# Designing a nanobody against a SEC-C domain protein

The target, a SEC-C domain protein from Peptostreptococcus: MLFQEWKNISENQASEEAEVKFWEEFLRAETYIYNDILNNKTQLVAGKVSDLAEKYNTSPEYFMGFLDGINESIEMTQDLEKIELDTQINIKIDWEKLYYNMVNVEAHWLYGLKGWEDILTEKVRKQIKKDHNRSKMVIKDDKVGRNDLCPCGSGKKYKKCCGK

The starting nanobody: QVQLVESGGGSVQAGGSLRLSCAASGVRPSWNDMGWFRQAPGKQREFVAAINLILGETYYADSVKGRFTITRDNAKNTMYLQMDSLKPEDTAVYYCNARKYVTATRAEDYWGQGTQVTVSS

The site is mostly helical, mixing acidic residues such as Glu19, Glu30 and Glu106 with hydrophobic ones such as Trp23, Leu27 and Trp109. All structures and outcomes here are a model's predictions, not measurements.

Residues are numbered sequentially along each chain, without an antibody scheme. Each design applies its swaps to the baseline, the best binder so far. The starting baseline has no reliably modelled position on the target.

## CDR1 and the base of CDR3

Does P29Q, in CDR1, strengthen or weaken the predicted complex? It does neither. The model cannot place the binder with either proline or glutamine, so there are no contacts to compare. The baseline stays.

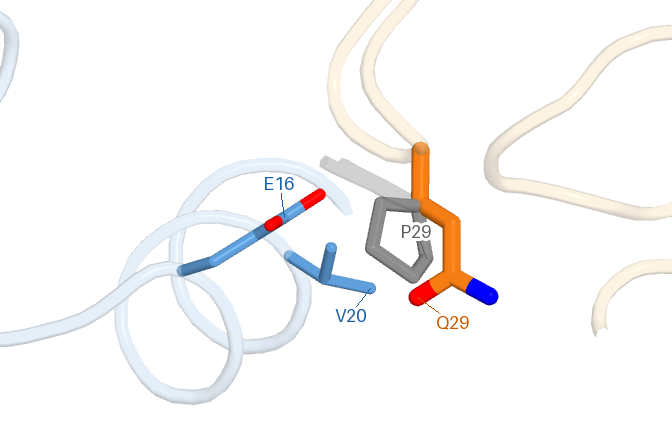
P29Q near target Glu16 and Val20, with the old side chain gray, the new one orange and target residues blue. These views use one predicted model apiece and draw its polar contacts as dashes; the text follows the consensus of the predictions, so the two can differ.

Does R99I, in CDR3, help or hurt predicted binding? It helps. The binder now settles into a pose, with Ile99 against target Glu106. A compact, branched side chain may fit here better than a long, flexible arginine, even beside an acid. This becomes the baseline.

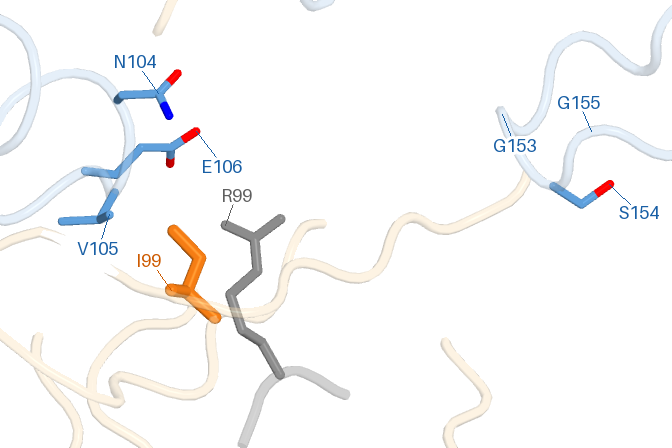
R99I with target Asn104, Val105 and Glu106.

## The CDR loops around the target's aromatic residues

Does modelled binding survive Y59N, in CDR2, intact? No, it weakens. Tyr59 lies against target His108 and Trp109. Asparagine keeps His108 and hydrogen-bonds to target Tyr111, but loses Trp109, while binder Phe47 and Ala50 lose His108. One hydrogen bond apparently cannot replace the ring's broad surface. Tyr59 stays.

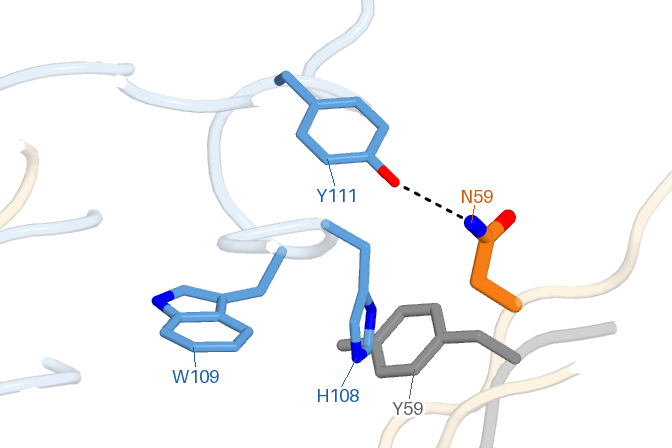
Y59N with target His108, Trp109 and Tyr111.

What does S30D+I54T, in CDR1 and CDR2, do to the predicted interaction? It loosens it greatly, and the pose becomes uncertain. Ser30 had hydrogen-bonded to target Glu19, and Ile54 had covered target Val20, Trp23, Glu24 and Leu27. Aspartate could repel Glu19 and threonine offers less hydrophobic surface, but their effects cannot be separated. Neither is kept.

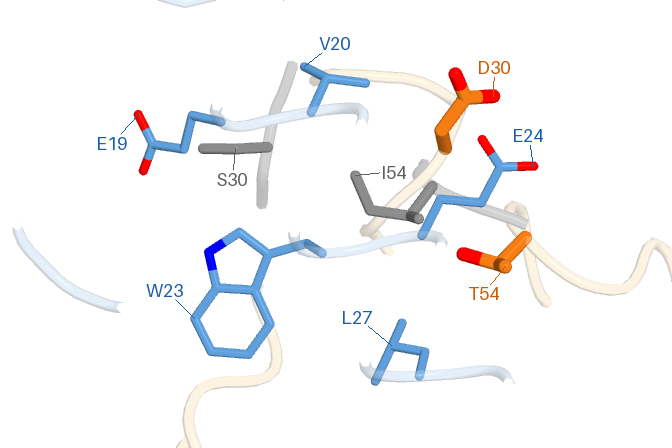
S30D+I54T with target Glu19, Val20, Trp23, Glu24 and Leu27.

Is N97L, in CDR3, predicted to give a stronger binder, a weaker one or no change? Essentially no change. Asn97 only grazes target Glu106, and leucine finds no lasting partner, so little seems at stake. Binder Gln44 loses target Met137 and Tyr59 loses target Trp109, without evident cost. The baseline stays.

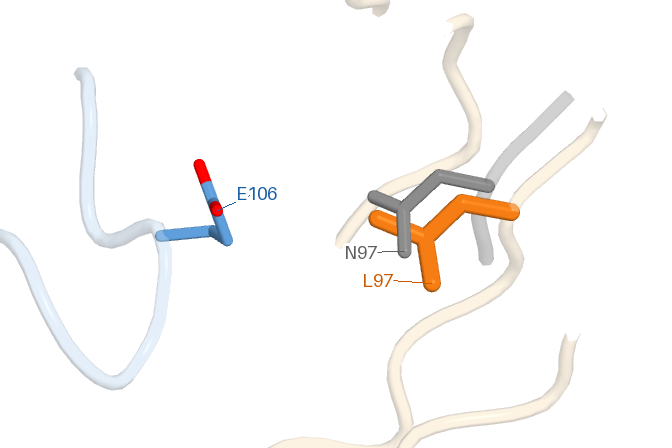
N97L with target Glu106.

Does N32K, in CDR1, strengthen or weaken the modelled complex? It weakens it. Asn32 rests on target Trp109, whereas with lysine the binder has no dependable pose. A long, positive side chain may be hard to accommodate here, though no contacts are available to show why. The swap is dropped.

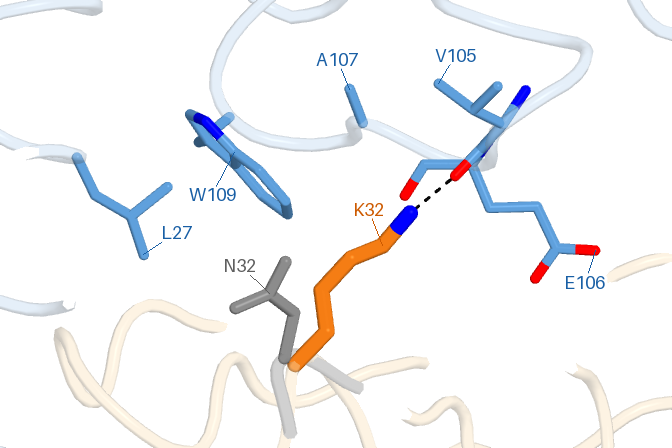
N32K with target Leu27, Val105 and Trp109.

## CDR3 and the edges of the site

Does T105A, in CDR3, help or hurt predicted binding? It helps. Alanine gives up threonine's hydrogen bond to the backbone of target Gly69, but keeps target Asn101 and adds Glu72. Binder Tyr101 also gains target Val105, although Tyr59 loses Trp109. The smaller side chain plausibly lets the loop sit closer. This is the new baseline.

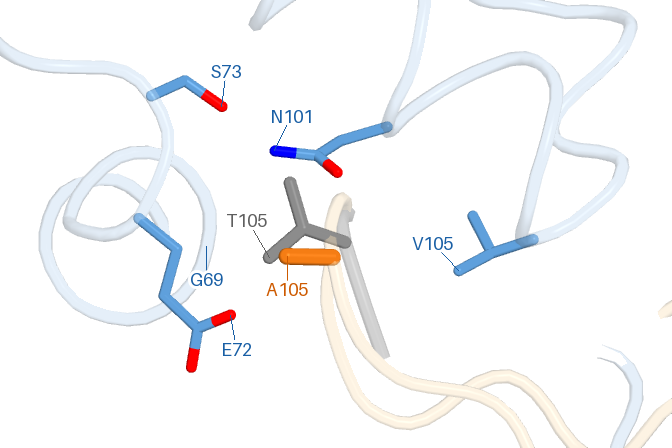
T105A with target Gly69, Glu72 and Asn101.

Does predicted binding come through P29L, in CDR1, intact? No, it weakens. Both side chains only brush the target, but the neighbors change. Binder Arg28 loses its salt bridge to target Glu19, and Ser30 loses its Glu19 hydrogen bond and its Val20 contact. Proline may hold these neighbors in place once the binder has a pose. It stays.

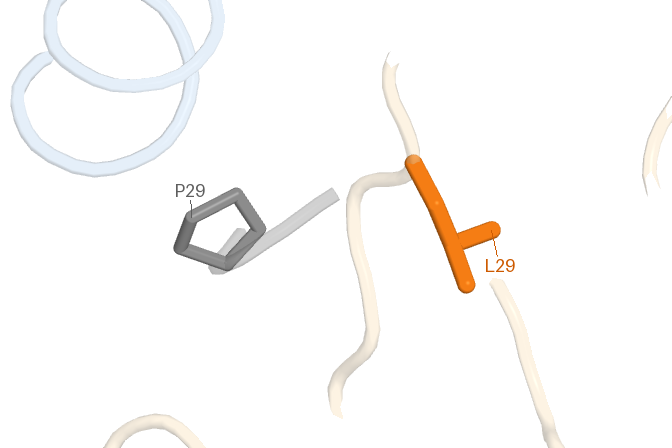
P29L, with the old binder laid onto the new pose and no target residue close enough to draw.

What does D109N, in CDR3, do to the modelled interaction? It loosens it. The salt bridge from Asp109 to target Lys136 becomes a hydrogen bond, and binder Ile54 loses target Val20. Asparagine seems to surrender the charge attraction without adding packing in return. The baseline is unchanged.

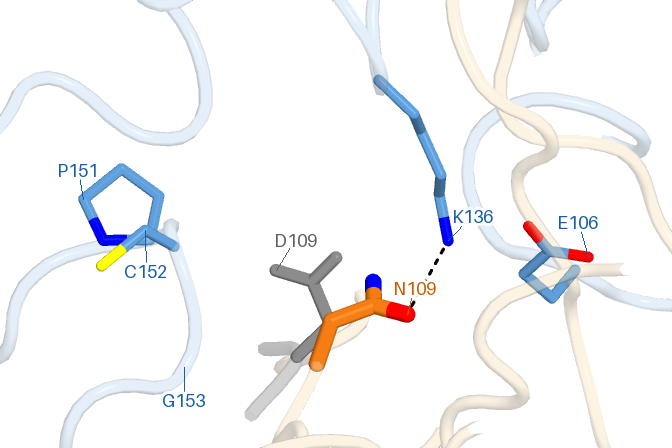
D109N with target Glu106 and Lys136.

Where does the prediction put D33A+D109L, in CDR1 and CDR3: stronger binder, weaker binder or no change? Stronger binder. Asp33 hydrogen-bonded to target His108 but sat near the like-charged Glu106, while alanine just skims target Trp109. Leu109 trades the Lys136 salt bridge for packing against Glu106.

Binder Asn52 and Tyr59 gain Trp109, and Asn97 hydrogen-bonds to Glu106, though Ile54 loses Val20 and Leu55 loses Trp109. Reduced repulsion and new packing could both contribute, so neither swap alone gets the credit. Both enter the baseline.

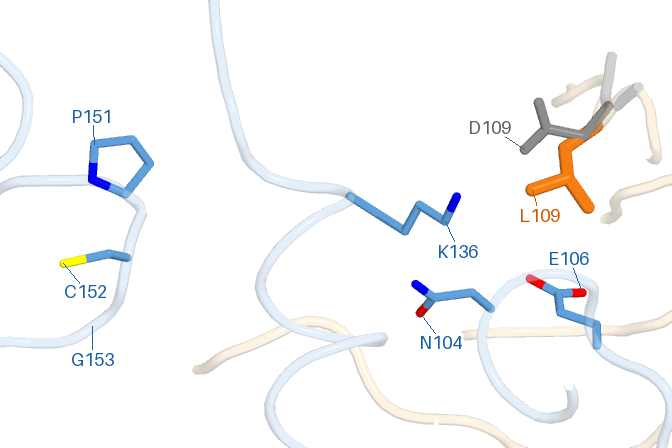
D109L, one of the paired swaps, with target Glu106 and Lys136.

## The surface around target Trp109

Does Y59F, in CDR2, strengthen or weaken the predicted complex? It does neither. Phenylalanine covers target His108 and Trp109 just as tyrosine does. Together with Y59N, this suggests that the ring matters and the hydroxyl is dispensable. The baseline keeps tyrosine.

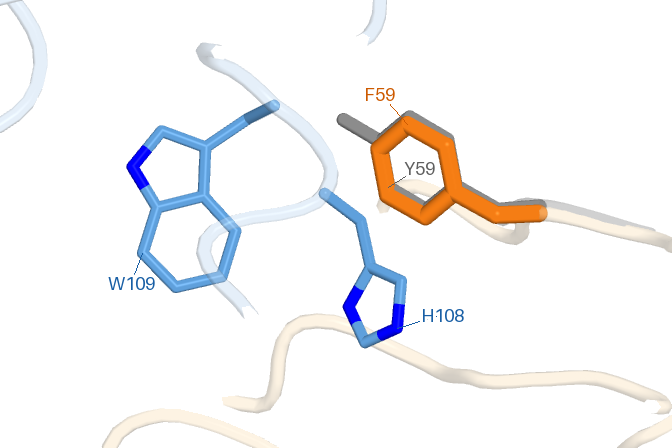
Y59F with target His108 and Trp109.

Does N32E, in CDR1, help or hurt modelled binding? Neither. Glutamate turns glancing contacts with target Trp23, Leu27 and Trp109 into closer packing. The cost of placing a charge against hydrophobic residues may cancel that gain. The swap is not kept.

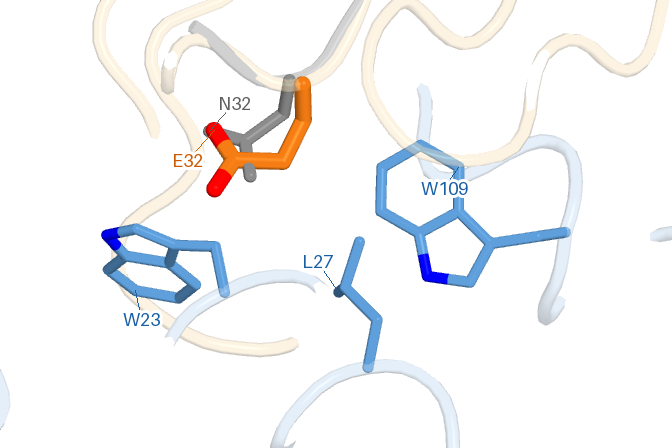
N32E with target Trp23, Leu27 and Trp109.

Does expected binding survive A33S, in CDR1, intact? Yes, and it improves. Serine lightly touches target His108 as well as Trp109, while binder Ile54 regains target Val20 and Leu55 regains Trp109. A small polar group without aspartate's charge may seat the loops better, though its own contacts explain little. Ser33 joins the baseline.

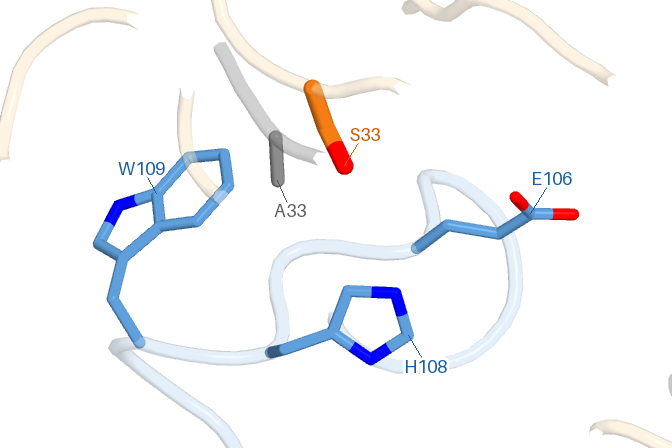
A33S with target Glu106, His108 and Trp109.

What does Y101F, in CDR3, do to the predicted interaction? It loosens it sharply. Tyr101 contacts target Trp23, Leu27, Glu30, Val105 and Trp109, and hydrogen-bonds to Glu30. Phenylalanine retains only the tryptophans. Binder Thr103 and Ala104 also lose target Gly69 and Tyr34, respectively. Unlike at position 59, the hydroxyl appears to anchor the ring and its loop. Tyr101 stays.

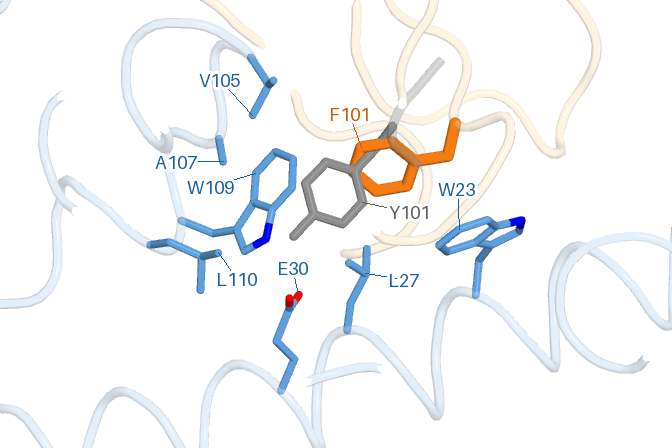
Y101F with target Trp23, Leu27, Glu30, Val105 and Trp109.

Is L55I, in CDR2, expected to give a stronger binder, a weaker one or no change? A much weaker one. Leu55 nestles against target Leu27, Arg28 and Trp109, whereas isoleucine scarcely reaches Arg28. Binder Ile54 also loses Val20, and Tyr101 loses Trp23. The two side chains are the same size, so branching closer to the backbone probably spoils the fit. Leucine remains.

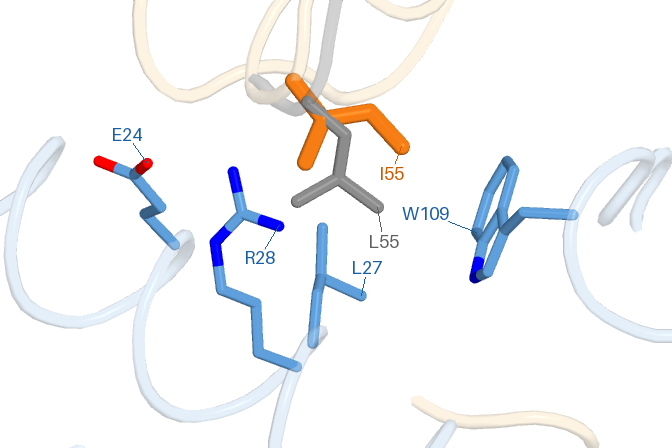
L55I with target Leu27, Arg28 and Trp109.

Does N32S, in CDR1, strengthen or weaken the modelled complex? It strengthens it. Serine rests on target Trp109 as asparagine did. Binder Ile54 loses target Val20, and Arg106 is no longer near the like-charged target Lys7. These changes do not clearly explain the gain, but the lysine and glutamate results also fit a preference for a small, neutral residue. This becomes the baseline.

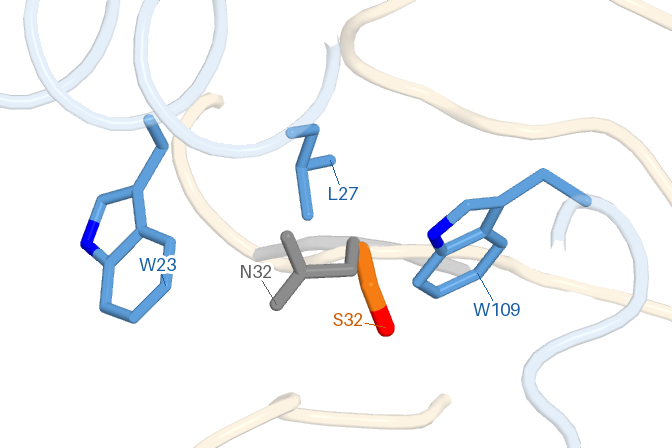
N32S with target Trp23, Leu27 and Trp109.

## The flanks at target Glu19 and Glu106

Does S30D+L109F, in CDR1 and CDR3, help or hurt predicted binding? It hurts. Asp30 trades Val20 for Trp23 on the target and replaces the hydrogen bond to Glu19 with a close pair of negative charges. Phe109 keeps target Glu106 and adds Val105. Repulsion is a plausible cause, and would fit S30D+I54T, but S30D is never tested alone. Neither swap is kept.

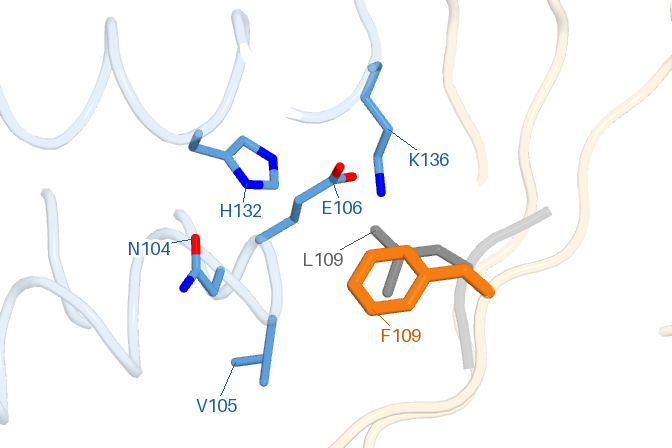
L109F, one of the paired swaps, with target Val105 and Glu106.

## The whole interface

The best design carries N32S+D33S+R99I+T105A+D109L. It has a confidently modelled interface and is predicted to bind far better than the start.

Its sequence: QVQLVESGGGSVQAGGSLRLSCAASGVRPSWSSMGWFRQAPGKQREFVAAINLILGETYYADSVKGRFTITRDNAKNTMYLQMDSLKPEDTAVYYCNAIKYVTAARAELYWGQGTQVTVSS

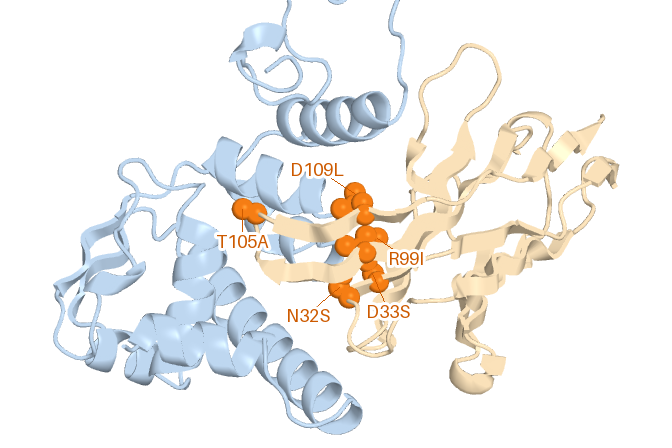
The final complex, with the target pale blue, the binder pale orange and side chains that differ from the start as orange spheres.

The predictions favor a binder that covers the target's Leu27 and Trp109 patch with well-fitted side chains: tyrosine at 101, hydrogen-bonded to target Glu30, leucine at 55 and an aromatic ring at 59. Ile54 extends this packing to target Trp23. Nearby, small residues are favored, with serine at binder positions 32 and 33 and alanine at 105. Binder Ile99 and Leu109 supply nonpolar contact with target Glu106.

At the edges, binder Arg28 and Ser30 engage target Glu19, apparently supported by Pro29, while Arg106 pairs with target Asp68 and Glu72. The predictions argue against removing the hydroxyl at 101 or the ring at 59, and against isoleucine at 55, lysine at 32, leucine at 29 or asparagine at 109. More tentatively, they disfavor acidic side chains facing target Glu19 or Glu106.